# A minibinder against a helix-and-loop surface of NrnA

The binder covered a largely hydrophobic surface of the bacterial oligoribonuclease and PAP phosphatase NrnA, formed by the N-terminal helix of the target chain, a second short helix, and neighbouring strands and loops.

Target sequence: MARVLETLEMDLDLGIASMTVTEEHLRQTGASMEHTDGFIDIPRTVKGINIAMLYTQTGAKQFKLSLRSKGRVNVEKIARRFGGGGHINAAACRIEGDLETIKSRVLQAVKET

Starting binder, 90 residues: SDREDALVIVRFLRRLRKGNKSLQVLISAAPIVLIFMEKNFPPDIVKKLSEHKEKWLSGLDNAKTREEVKKVASEIIKFLQEQFGISDNE

All structures and binding outcomes here were computed, and none was measured. Each trial mutated the best design so far, called the reference, and was compared with it.

## The helix 2 face and helix 1

Trial 1, I32V, shortened a helix 2 residue that packed against target L8 and I42. The predicted effect was negative. Valine reached both partners but, being a carbon smaller, probably filled the space less well.

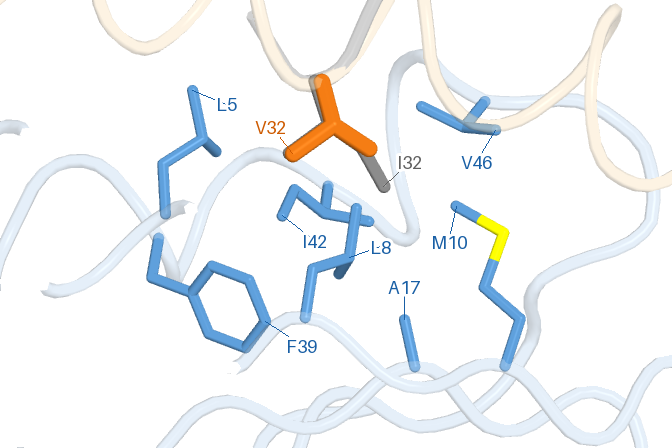
I32V near target L8 and I42, with the old side chain gray, the new one orange and target residues blue. Dashes in these pictures mark polar contacts in a single prediction; some don't hold up in repeat predictions, and the text doesn't count them.

Trial 2, V10A, changed a helix 1 position with no steady target contact. It was predicted to strengthen binding and became the reference. Alanine made no steady contact either, so the interface offered no explanation, though alanine generally suits helices better than valine.

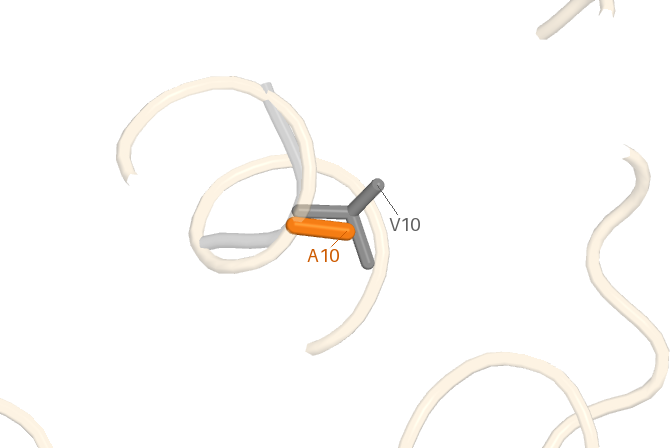
V10A, with no target residue close enough to draw.

In trial 3, I35G removed a helix 2 side chain lying against target G38, D41 and I42. The variant was a poorer predicted binder. Glycine only grazed I42, and binder K39 lost its salt bridge to target D41; these losses may have gone uncompensated in this background.

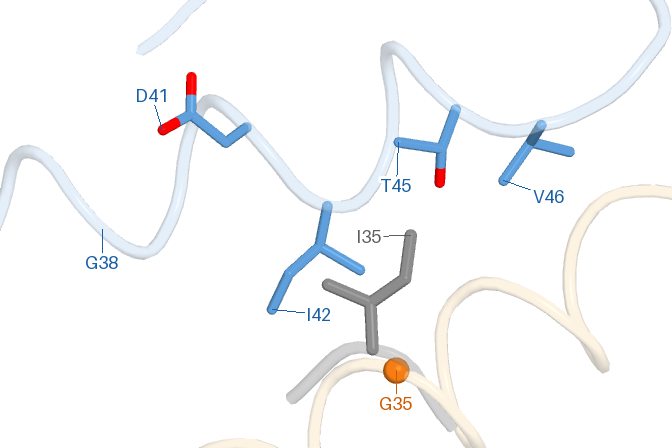
I35G beside target G38, D41 and I42.

## The aromatic pair and its neighbours

Trial 4 was D5E/F12L/I35F/F36N. On helix 1, D5 had touched target M1 and A2, and F12 target L5 and E6; on helix 2, I35 had covered target G38, D41 and I42, and F36 target L5, M19 and G38. The predicted effect was strongly negative. No reliable pose emerged, possibly because both original rings had left target L5.

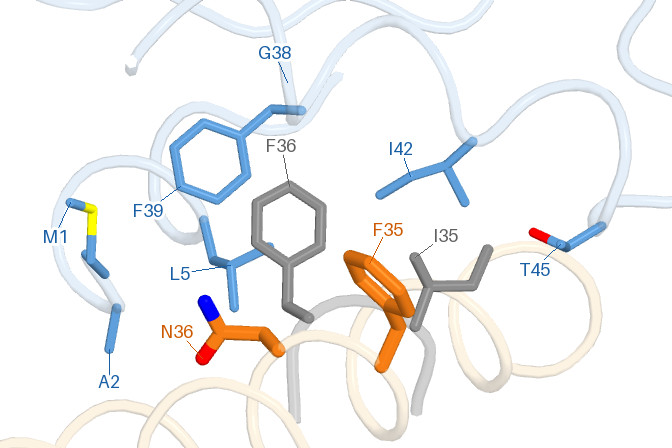
F36N and I35F near target L5, G38 and I42.

Trial 5, V8T/F12N/F36S, replaced the same phenylalanines along with V8, which lay on target A2, R3 and E6. It was predicted to weaken binding greatly. The binder could not be placed with confidence, as might follow from putting polar groups against a greasy surface.

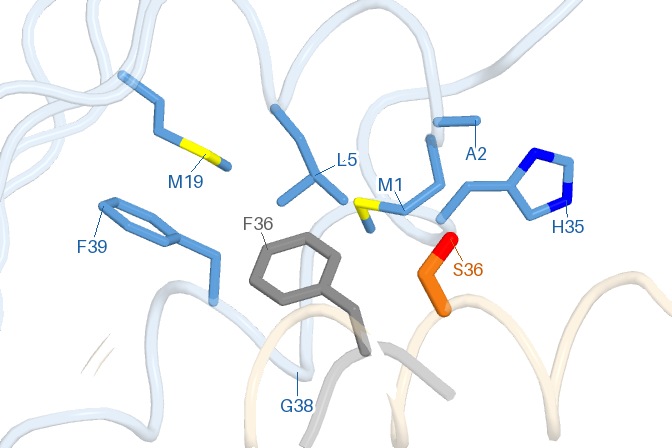
F36S near target L5, M19 and F39.

Trial 6, D5I/S28W/P31I/F36V, changed D5 and F36 again, plus two helix 2 residues: S28, against target M10, and P31, which brushed target V46. This was a much poorer predicted binder. Its pose was also uncertain, leaving the loss of the ring and crowding by tryptophan as guesses.

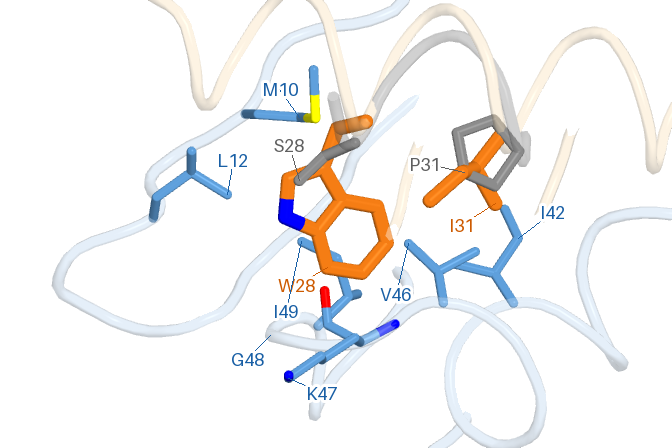
S28W and P31I, laid onto the earlier design's pose, near target M10, L12 and V46.

## The borders of the hydrophobic patch

Trial 7 was V8I/P31K/N40L, where V8 had contacted target A2, R3 and E6, P31 had skimmed target V46, and N40, on helix 2, had met target M1. The predicted effect was positive, and all three were carried forward. I8 kept the same partners, K31 packed on V46, and L40 spread across target M1, A2 and H35. Wider nonpolar coverage plausibly helped, though no mutation was tested alone.

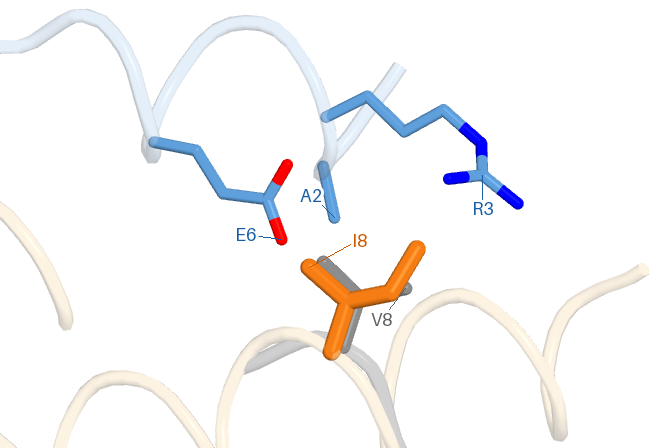
V8I against target A2, R3 and E6.

Trial 8 was D5G/R15E/Q24S/K39Q. D5 had rested on target A2, R15 and Q24 had lightly touched target E6 and L12 respectively, and K39 had lain on target G38 while pairing with D41. Predicted binding weakened sharply. Q39 kept G38 without the salt bridge, G5 hardly reached A2, and E15 had no steady contact. Removing positive charge near the target's acids may have added to the lost packing.

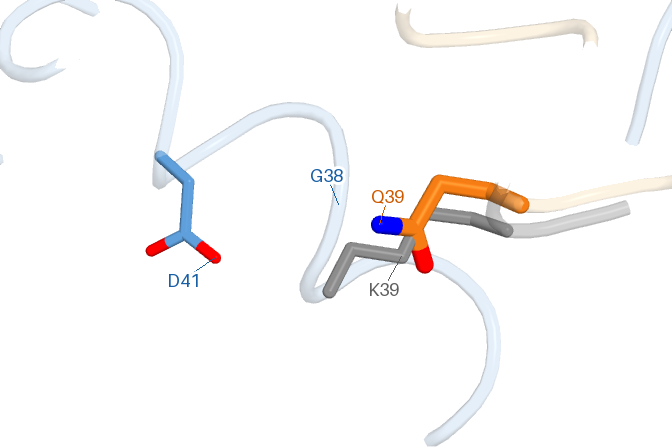
K39Q beside target G38 and D41.

In trial 9, F12W/Q24L/F36N, the old F12 sat on target L5, Q24 grazed target L12, and F36 covered target L5 and M19. The predicted effect was strongly negative. W12 shifted to target E6 and L8, L24 met target L12 and K47, and N36 touched target L5 and F39 but not M19. Binder I32 also left target I42, suggesting that the central packing had loosened.

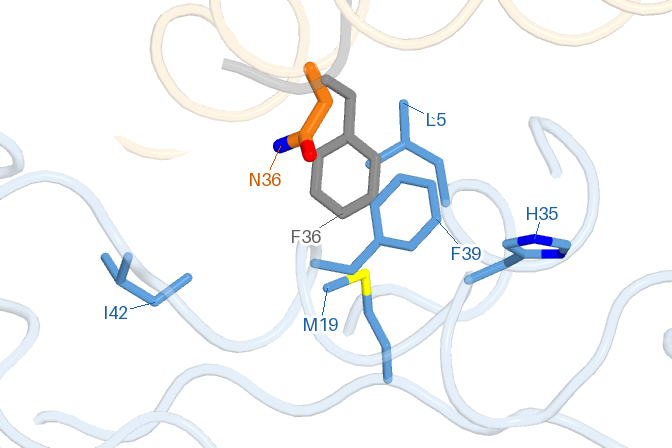
F36N among target L5, M19 and F39.

Trial 10, V25E/A30T, changed two helix 2 residues: V25 touched target L12, while A30 had no steady partner. The result was a better predicted binder and the new reference. E25 lay across both target M10 and L12, perhaps using its longer stem while leaving its charge in solvent. T30 made no steady contact, and its contribution was not isolated.

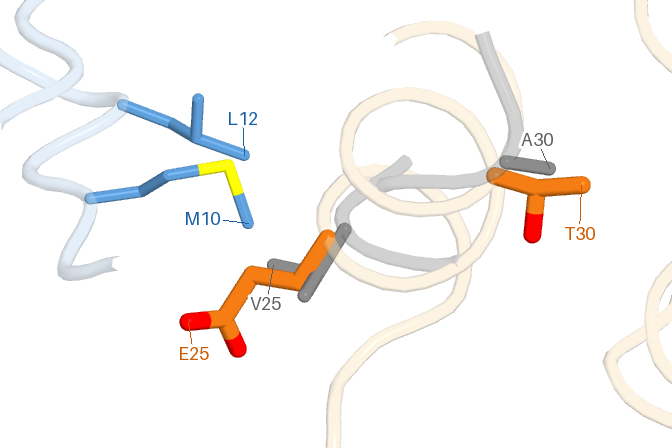
V25E and A30T, with target M10 and L12.

## Along helix 2

Trial 11, I32Y/K39N, replaced I32, seated on target L8 and I42, and K39, which lay along target D37 and G38 and paired with D41. It was predicted to weaken binding substantially. Y32 moved to target M10 and A17 and hydrogen-bonded to the target F39 backbone, while N39 touched G38 and F39 without a salt bridge. The ring was probably too large for isoleucine's seat.

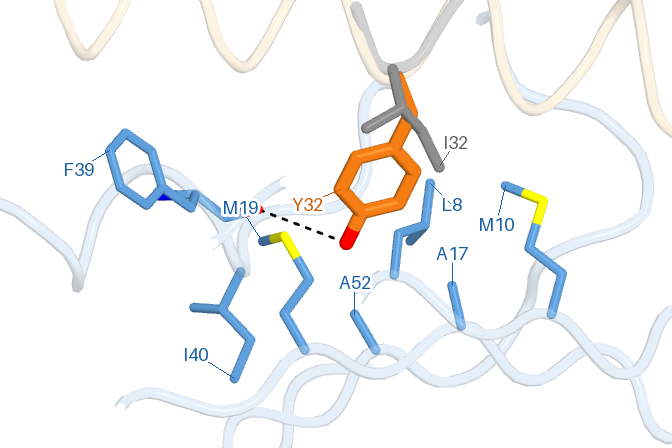
I32Y among target L8, M10, A17 and F39.

Trial 12 was I8F/S28E/F36Q. Beforehand, I8 contacted target A2, R3 and E6, S28 target M10, and F36 target M19 and G38. The variant was a far poorer predicted binder. F8 lost E6, Q36 only skimmed target G38 and F39, and E28 met target L12, V46 and the G48 backbone. Polar groups at two hydrophobic sites likely cost more than that backbone hydrogen bond repaid.

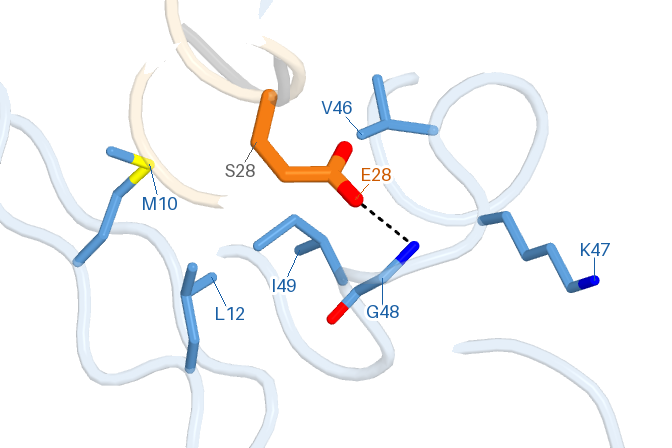
S28E near target L12, V46 and G48.

Trial 13, I35G/E68Q, again took I35 off target G38, D41 and I42, and changed a helix 4 residue with no steady contact. The predicted effect was about neutral, so the reference stayed. G35 barely reached I42 and the salt bridge to D41 vanished, but binder I32 gained target P43 and binder V33 gained target L5. This repacking may have offset the loss.

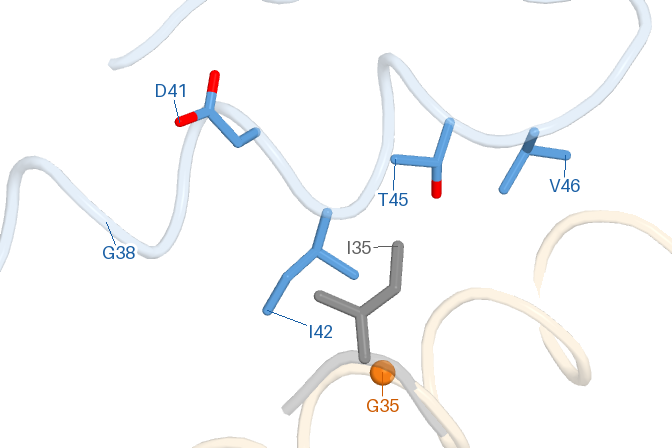
I35G near target D41, I42 and T45.

Trial 14 was E25V/S28D/I35L/L40N. E25 had covered target M10 and L12, S28 target M10, I35 target G38, D41 and I42, and L40 target M1 and A2. The predicted effect was strongly negative. V25 kept only L12, L35 only I42, D28 moved to target V46, and N40 had no steady partner. Packing had thinned at both ends of the patch, a likely cause.

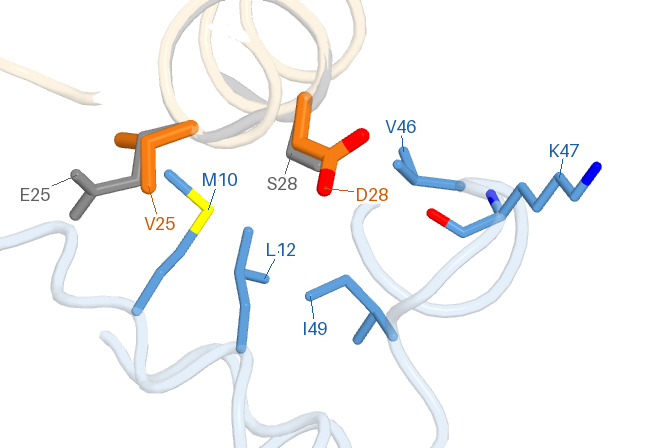
S28D and E25V near target M10, L12 and V46.

Trial 15, I32L/L40W, altered the residues on target L8 and I42 and on target M1 and A2, respectively. It gave a much poorer predicted binder. Yet L32 added target V46, and W40 added target L5 and H35, with a hydrogen bond to the H35 backbone. The contacts did not explain the result; poor shape fit was one possibility.

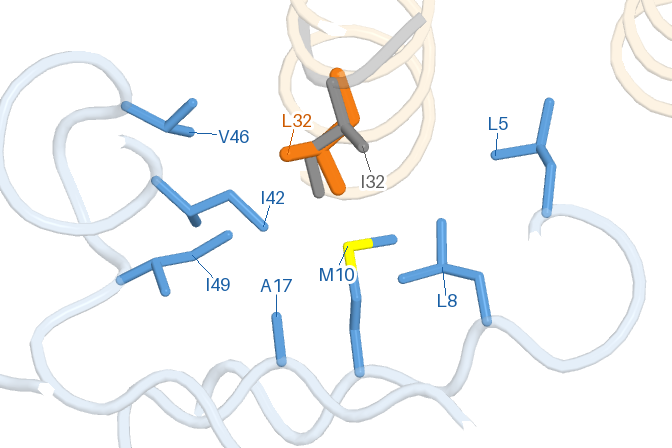
I32L among target L8, I42 and V46.

## From the target's first helix to the V46 loop

Trial 16 was D5E/F12L/K31R/F36Y, where D5 had touched target A2, F12 target L5 and E6, K31 target V46, and F36 target M19 and G38. These mutations were predicted to weaken binding. E5 hydrogen-bonded to the A2 backbone, L12 of the binder kept only L5, and R31 stayed on V46. Y36 held its partners and added target L5 and the F39 backbone. Keeping a ring there may have limited the damage.

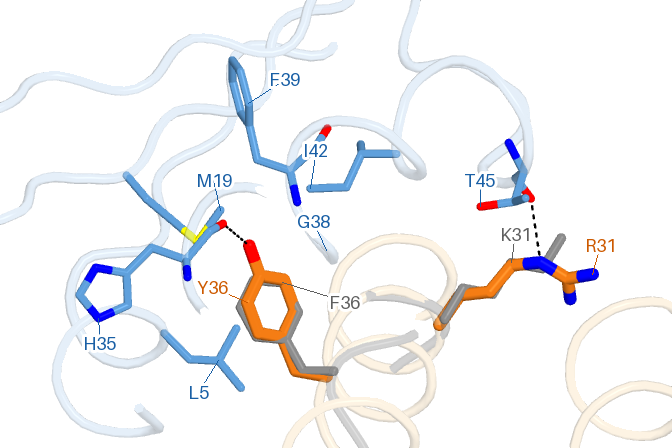
F36Y and K31R, with target L5, M19, G38 and F39.

Trial 17 was S28I/V33A/I35G/S50A. S28 had met target M10, V33 had brushed target L5, I35 had covered target G38, D41 and I42, and S50, on helix 3, had no steady contact. The predicted effect was positive, and all four were kept. I28 nestled among target M10, L12, V46 and I49, while A33 and G35 made only glancing contact and the D41 salt bridge disappeared. Filling that hydrophobic site was the likeliest gain, though it was not isolated.

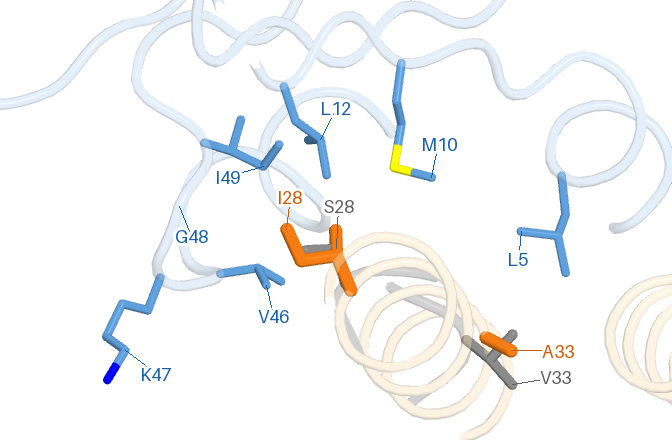
S28I and V33A, with target L5, M10, L12, V46 and I49.

## What this surface wants

Trial 17 gave the best design, a far better predicted binder than the start, with a confidently modelled interface.

Final sequence: SDREDALIIARFLRRLRKGNKSLQELIIATKIALGFMEKLFPPDIVKKLAEHKEKWLSGLDNAKTREEVKKVASEIIKFLQEQFGISDNE

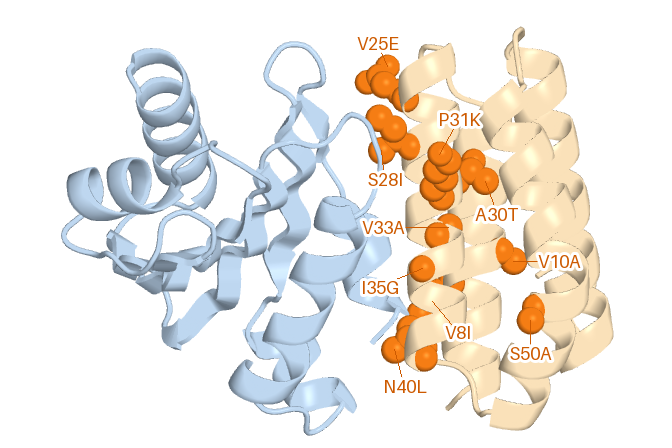
The final complex, with the target pale blue, the binder pale orange and side chains changed from the start as orange spheres.

The predictions favored a continuous hydrophobic stripe on binder helix 2: I28 among target M10, L12, V46 and I49; I32 on target L8, I42 and P43; F36 against target V4, L5, M19, F39 and I42; and L40 over target M1, A2 and F39. On helix 1, they favored I8, I9 and F12 along the target's first helix.

At the rim, the favored design used long charged side chains for packing (E25, K31 and K39), while binder D5 bonded to the target's N-terminal backbone and R15 paired with target E6. The side chain at binder position 35 and the salt bridge to target D41 were dispensable in this background.

The predictions argued against acids at binder position 28, reshaping I32, and replacing F12 or F36, especially with small or polar residues. Apart from I32V, those warnings came from combined mutations, so individual blame remained uncertain.